Student: The target is a Crp/Fnr family transcriptional regulator: MAAISNIDLVRRVPMFSVLTEAQAWTLSQSIVKKRFKRGECIVEQGGRSNALFIILAGRARVVSVDAKGREVILAVLHPGDYVGEMSLIDGEPHSASVSAEVQTDVLMLGRVAFLQSLPENTSMSFSIMRGLVHRLRRADSKIESLALMDVYGRVARALMEMSEEDNAERIIRSKLSRQDLAKMVGASREMVSRVMKDFEQQGLVIERDDGTTLVREHMASLL

The starting minibinder is: RKERFEFLIRSLLSFARIVAKKDRSPETMRFFNEVFENIDIVAKRQGLLESQKLLEETIEEVS

Backbone model:
């Protein structure tokens, strides 16, 4: 099969969907497609580039080294996502590396072409910024979901859903095993046990001798 | 971590400044306000004081 043309590649990128045919053709003259194997580096932290990198297919990971020298995952990039705009704007080195998690096809758009396209394509600019806002919202939600604090939130949510109001109290009448709760929230039994102990120490959960579990109303503030 | 949010927020604000150099129409400014409100909510929820300061500076620059 012959390689897909640059114009066809531009049409596959959601942020470019608002371009006229003439605009898409012009942009297609300035893009370069590259394919990266699993584990390959697409952008290296500390390097500089005069290009925006757009994920066409596959999946990539944005990683930087934190103050303690450990790798921190800043984002996971899916088709339509992009990076590299900071280097284009201020000329600073890339603050993070981008590597392929699976075979990943990337479109590279040079600085000159990118900056020249912005005033003529307000809709494209909005699409790009909406994509960044979406990534910001995902990161906010992901932090709630990936750390022990996310397990806190998932357990709190599950407990609230299992409970019923009874005379201004919220009560879970069924026996509540930590193994079952772990399966419900998608976490290890050990993590759930730690969370439940902490909730008990805070007075948010009280296990009674009759087998019921009292859930305090301000548990909802954790959601 | 804070680094994840600061990376994305800095990217958004830098991009808004580029667009604002060439387009300050009411439609664009309305869109910026939406973006800035989303940034403000996250920056406050996550305790990102540096990002909050950068947001305020950017709002003044593009207004």
């Amino acid at each position: 099969m012959a390689a897909i043309s640059n114009i066809d590649l531009v049409r596959r990128v959601p942020m470019f969907s608002v371009l006229t045919e003439a605009q898409a053709w012009t942009l297609s003259q300035s893009i370069v497609k590259k394919r990266f194997k699993r584990g390959e580096c697409i952008v290296e932290q500390g390097g500089r580039s005069n290009a925006l990198f757009i994920i066409l297919a596959g999946r990539a990971r944005v990683v930087s080294v934190d103050a303690k020298g450990r790798e921190v995952i800043l984002a996971v990039l899916h088709p339509g996502d992009y990076v590299g705009e900071m280097s284009l704007i201020d000329g600073e080195p890339h603050s993070a590396s981008v590597s392929a998690e699976v075979q990943t096809d990337v479109l590279m758009l040079g600085r000159v072409a990118f900056l020249q396209s912005l005033p003529e394509n307000t809709s494209m600019s909005f699409s790009i910024m909406r994509g960044l806002v979406h990534r910001l919202r995902r990161a906010d939600s992901k932090i709630e979901s990936l750390a022990l604090m996310d397990v806190y939130g998932r357990v709190a949510r599950a407990l609230m859903e299992m409970s019923e109001e009874d005379n201004a109290e919220r009560i879970i009448r069924s026996k509540l095993s930590r193994q079952d709760l772990a399966k419900m929230v998608g976490a290890s039994r050990e993590m759930v046990s730690r969370v439940m102990k902490d909730f008990e120490q805070q007075g948010l959960v009280i296990e009674r001798d009759d087998g019921t579990t009292l859930v305090r109303e301000h548990m909802a503030s954790l959601l | 971590r804070k680094e994840r949010f600061e990376f994305l927020i800095r990217s958004l604000l830098s991009f808004a400044r580029i667009v604002a150099k060439k387009d300050r129409s009411p439609e664009t400014m309305r869109f910026f306000n939406e973006v800035f409100e989303n940034i403000d909510i996250v920056a406050k929820r996550q305790g990102l004081l540096e990002s909050q300061k950068l947001l305020e500076e950017t709002i003044e620059e593009v207004s």

Every structure and binding effect here is computed rather than measured.

In the binder's loop, Asp23 hydrogen-bonds to target Thr122. What is the predicted effect of D23S on binding?

Tutor: Negative, so the starting design remains the current lead. The variant has no reliable pose, but serine may be too short to keep that bond.

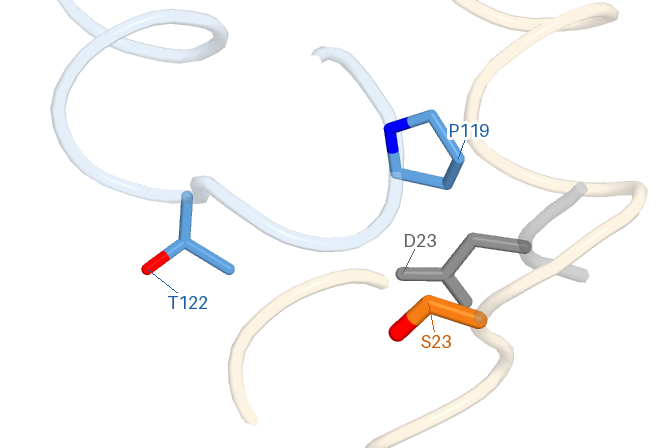
D23S beside target Pro119 and Thr122, with the old side chain gray, the new one orange and target residues blue. In every panel, a dashed line is a polar contact in that particular model; a bond that most other predictions lack is treated as absent in the text.

Student: Ser11, on the binder's first helix, rests against target Met86. Will S11W let the binder engage more strongly?

Tutor: No, far less strongly, by prediction. Its placement is uncertain; tryptophan probably needs more room than this site offers.

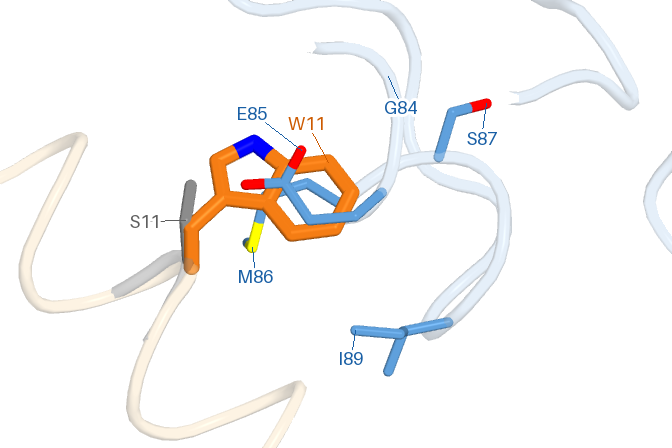
S11W laid onto the earlier pose, near target Glu85, Met86 and Ile89.

Student: Val35, on the binder's second helix, touches target Val133. If V35W were built, would it beat the current lead?

Tutor: Probably not; it is predicted to fall far short. No dependable complex emerges, perhaps because the bulky ring holds the helices apart.

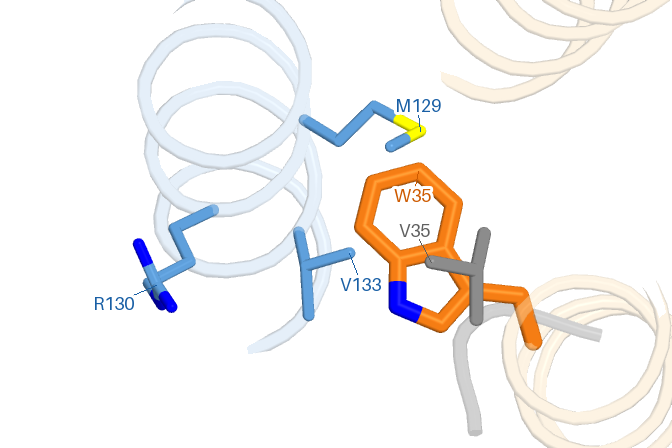
V35W with target Met129, Arg130 and Val133.

Student: Binder Arg45, further along that helix, forms a salt bridge with target Asp140. What does R45A do to affinity?

Tutor: It lowers predicted affinity sharply. The pose is unresolved, but alanine cannot pair with a carboxylate, so the missing bridge is a likely cause.

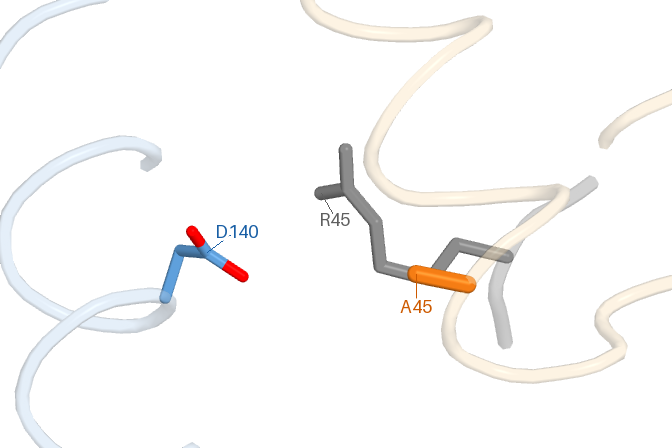
R45A with target Asp140.

Student: Leu12, on the binder's first helix, nestles against target Met129, Leu132 and Val133. What is the expected outcome of L12F?

Tutor: Probably diminished binding, with no trustworthy pose. Phenylalanine is also hydrophobic, which suggests that size and shape matter in this patch.

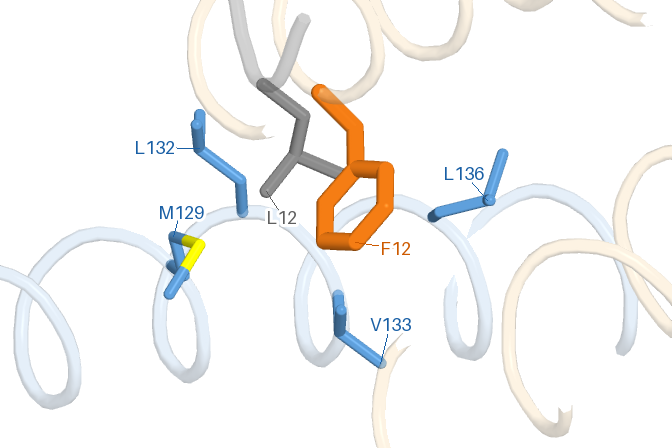
L12F among target Met129, Leu132, Val133 and Leu136.

Student: Glu27, on the binder's second helix, only grazes target Phe126. What is the predicted effect of E27N?

Tutor: Neutral, so it isn't kept. Asparagine makes no lasting target contact, and there was probably little to lose.

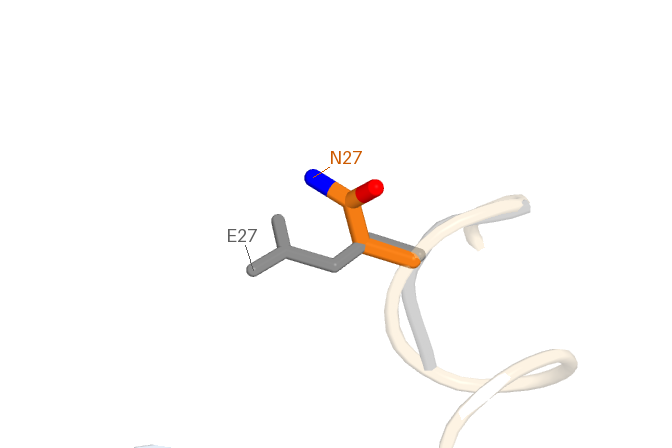
E27N, with the old binder laid onto the new pose and no target residue close enough to draw.

Student: Back at binder Leu12, against target Met129, Leu132 and Val133, will L12Y strengthen engagement?

Tutor: No, modelled binding is far weaker, and the new contacts are uncertain. Both aromatic rings may fit poorly, with tyrosine paying extra to bury a hydroxyl among nonpolar side chains.

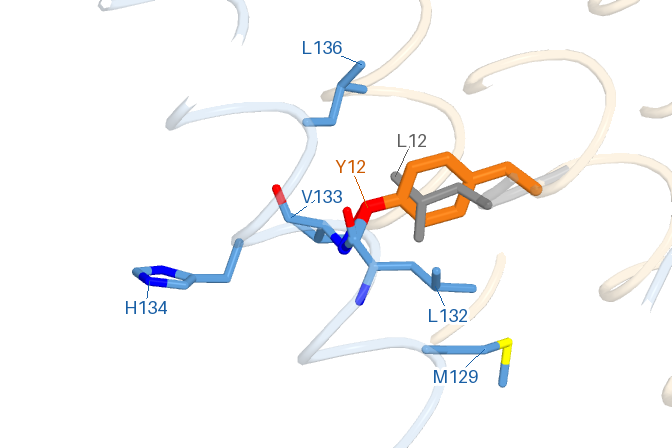
L12Y among target Met129, Leu132, Val133 and Leu136.

Student: Phe5, on the binder's first helix, lies against target Leu136, Ala139, Asp140 and Ile143. Would an F5L variant beat the current lead?

Tutor: Most likely, yes, according to the prediction, and F5L is carried forward. Leucine touches the same residues, so contacts alone don't explain the gain. It may settle among them more easily than a rigid ring.

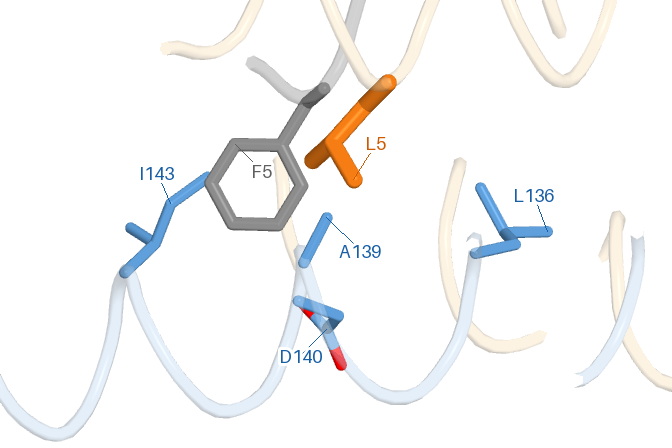
F5L with target Leu136, Ala139, Asp140 and Ile143.

Student: Nearby, binder Phe7 leans on target Met86. What does F7D do to affinity?

Tutor: It raises computed affinity, so the current lead now includes F7D. Aspartate hardly brushes Met86, leaving the reason unclear. Perhaps a small polar group suits this spot better than a large hydrophobic one.

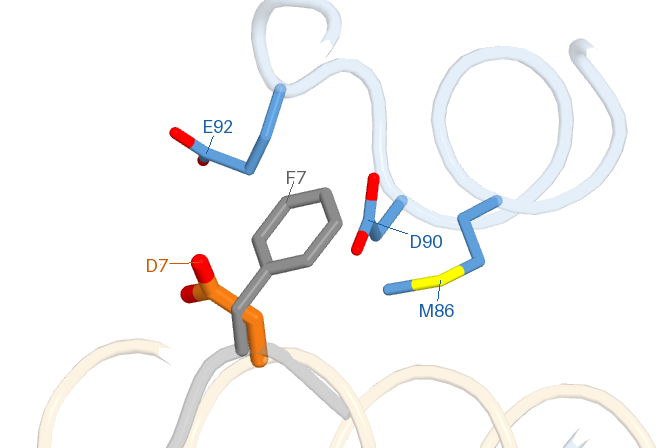
F7D near target Met86, Asp90 and Glu92.

Student: Gln46, on the binder's second helix, hydrogen-bonds to target Asp140. What outcome is expected for Q46F?

Tutor: Probably greatly diminished binding. The variant can't be placed reliably, but phenylalanine has no donor for that bond and would likely be a poor neighbor for the charge.

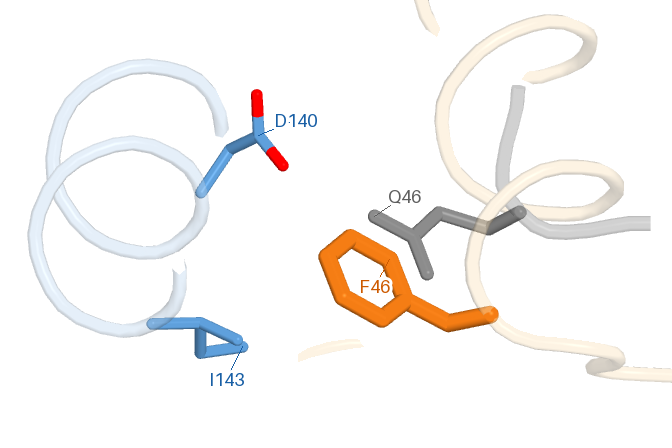
Q46F with target Asp140 and Ile143.

Student: In the current lead, first-helix Arg4 sits near target Arg135, another positive charge. What is the predicted effect of R4Y?

Tutor: Positive, and R4Y is kept. Tyrosine meets target Val62, Leu74, Met86 and Ala139 and makes a backbone hydrogen bond with Ser95. Binder Arg1 also gains a salt bridge to target Asp66, and binder Asp7 hydrogen-bonds to the side chain and backbone of target Ser95. Relieving repulsion and filling a hydrophobic patch probably both help.

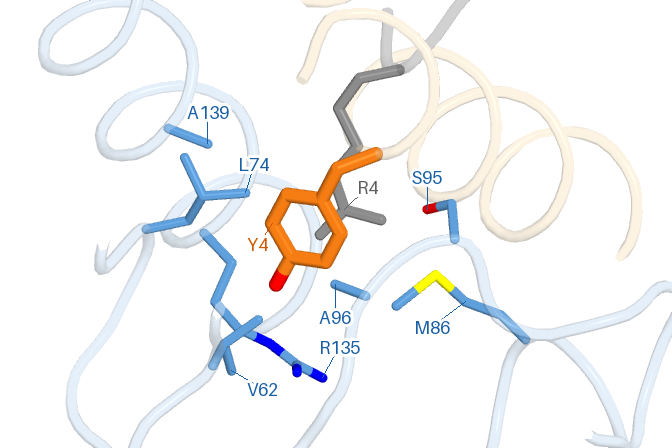
R4Y with target Val62, Leu74, Met86, Ser95, Arg135 and Ala139.

Student: Binder Arg10, on the same helix, lies against target Asp90 in a salt bridge. Will R10K make the binder engage more strongly?

Tutor: No, about as strongly in the model, so arginine stays. Lysine keeps the bridge, suggesting either cation serves. Binder Ser14 and Glu27 pick up target Ile89 and Phe126 respectively, while binder Ser11 loses target Met86.

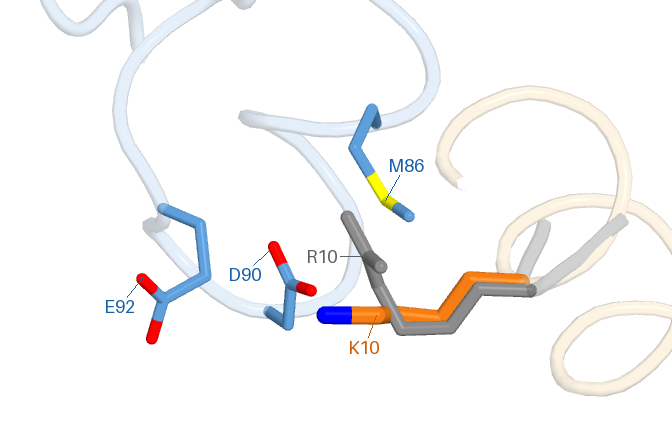
R10K near target Met86, Asp90 and Glu92.

Student: Ala16, on the binder's first helix, scarcely reaches target Met129. If built, would A16L outdo the current lead?

Tutor: Probably not; they are predicted to be even, and alanine stays. Leucine still only skims Met129. Binder Ser14 and Phe15 gain target Ile89 and Glu85 respectively, but binder Ser11 loses target Met86, and binder Phe32 and Val35 lose target Met129. These shifts may cancel.

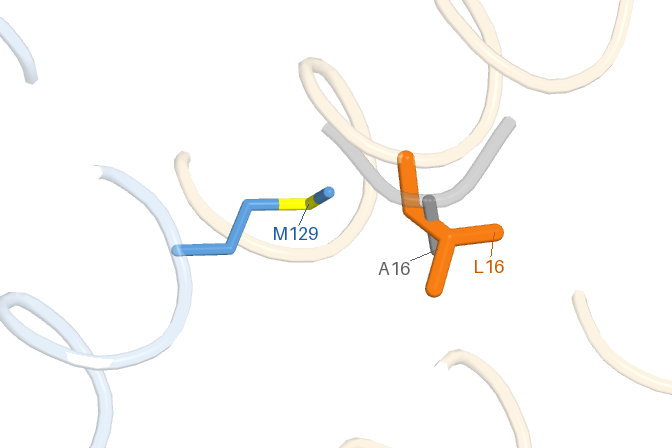
A16L with target Met129.

Student: Binder Tyr4 contacts target Val62, Leu74, Met86, Ala139 and Ser95. What does Y4V do to affinity?

Tutor: It lowers predicted affinity, so tyrosine remains. Valine just grazes Ala139, and binder Asp7 loses its bond to the target's Ser95 backbone. Removing the positive charge here seems to be only part of the story; reach probably matters too.

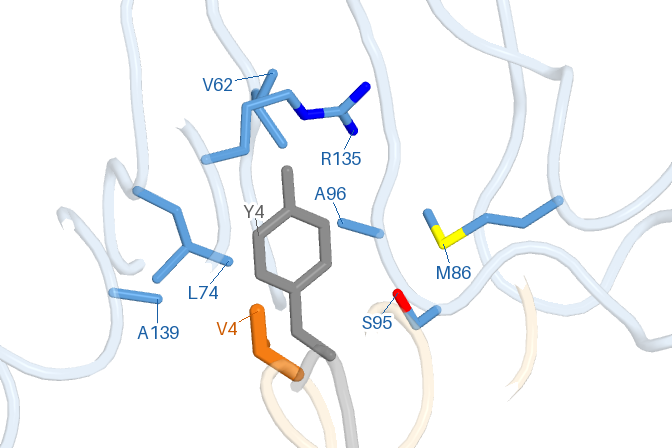
Y4V with target Val62, Leu74, Met86, Ser95 and Ala139.

Student: Thr28, on the binder's second helix, sits against target Phe126. What is the computed effect of T28I?

Tutor: Neutral, and it isn't adopted. Isoleucine touches the same ring, while binder Arg1 loses its bridge to target Asp66. Extra hydrophobicity here apparently brings no net benefit.

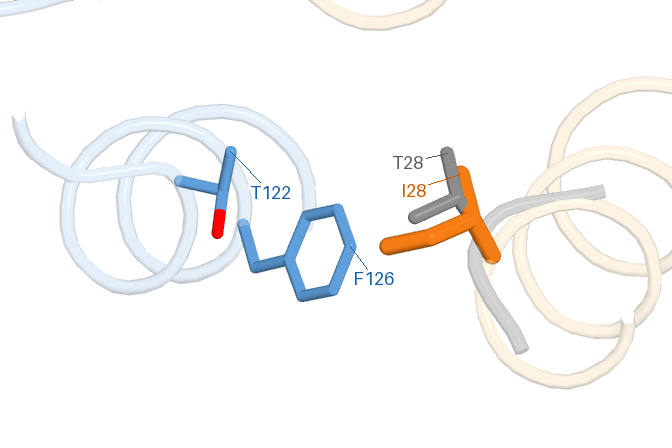
T28I with target Thr122 and Phe126.

Student: Leu8, on the binder's first helix, contacts target Met86, Arg135 and Leu136. Will L8Q tighten binding?

Tutor: No, predicted strength is about the same, so leucine stays. Glutamine keeps Arg135 and Leu136, though not Met86. Its methylenes may supply enough of the packing.

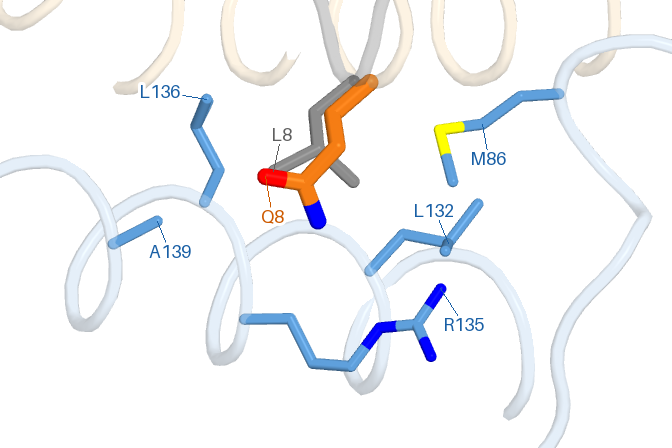
L8Q with target Met86, Arg135 and Leu136.

Student: Binder Phe15, on that helix, is surrounded by target Ile89, Phe114, Leu118, Ile128, Met129 and Leu132. Would an F15I variant beat the current lead?

Tutor: Most likely, yes; predicted binding improves, and F15I is kept. Isoleucine touches target Leu88, Leu118 and Met129, while binder Arg10 trades its bridge with target Asp90 for contact with Ile89. The narrower set of contacts doesn't explain the gain, though a smaller side chain might let the helix seat better.

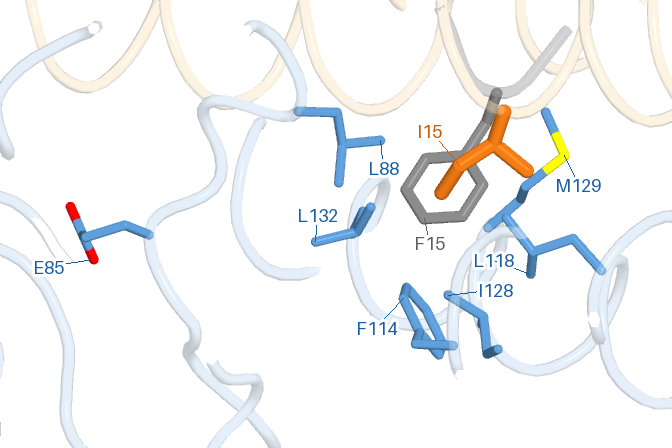
F15I among target Leu88, Phe114, Leu118, Ile128, Met129 and Leu132.

Student: Which variant is best overall?

Tutor: The one combining the substitutions R4Y, F5L, F7D and F15I. It has a confidently modelled interface and is predicted to bind far better than the start: RKEYLEDLIRSLLSIARIVAKKDRSPETMRFFNEVFENIDIVAKRQGLLESQKLLEETIEEVS

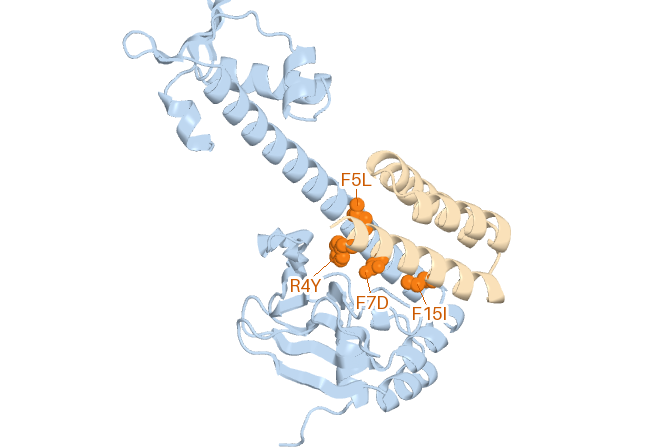
The final complex, with the target pale blue, the binder pale orange and side chains that differ from the start as orange spheres.

Student: So what does this target want from a binder?

Tutor: The predictions favor aliphatic side chains at binder positions 5, 12, 15 and 35, facing the target's hydrophobic surface around Leu118, Met129, Val133 and Leu136. The aromatics compared at those positions all fare worse, as does tryptophan in place of the binder's small Ser11. Position 4 differs: tyrosine, reaching target Val62 and Leu74, is favored over arginine or valine.

They also favor polar partners: binder Arg45 and Gln46 for target Asp140, binder Asp23 for target Thr122, and binder Asp7 near target Ser95. The substitutions at binder positions 8, 10, 16, 27 and 28 make little difference. Above all, the predictions argue against crowding the hydrophobic center with large rings or depriving target Asp140 of its partners.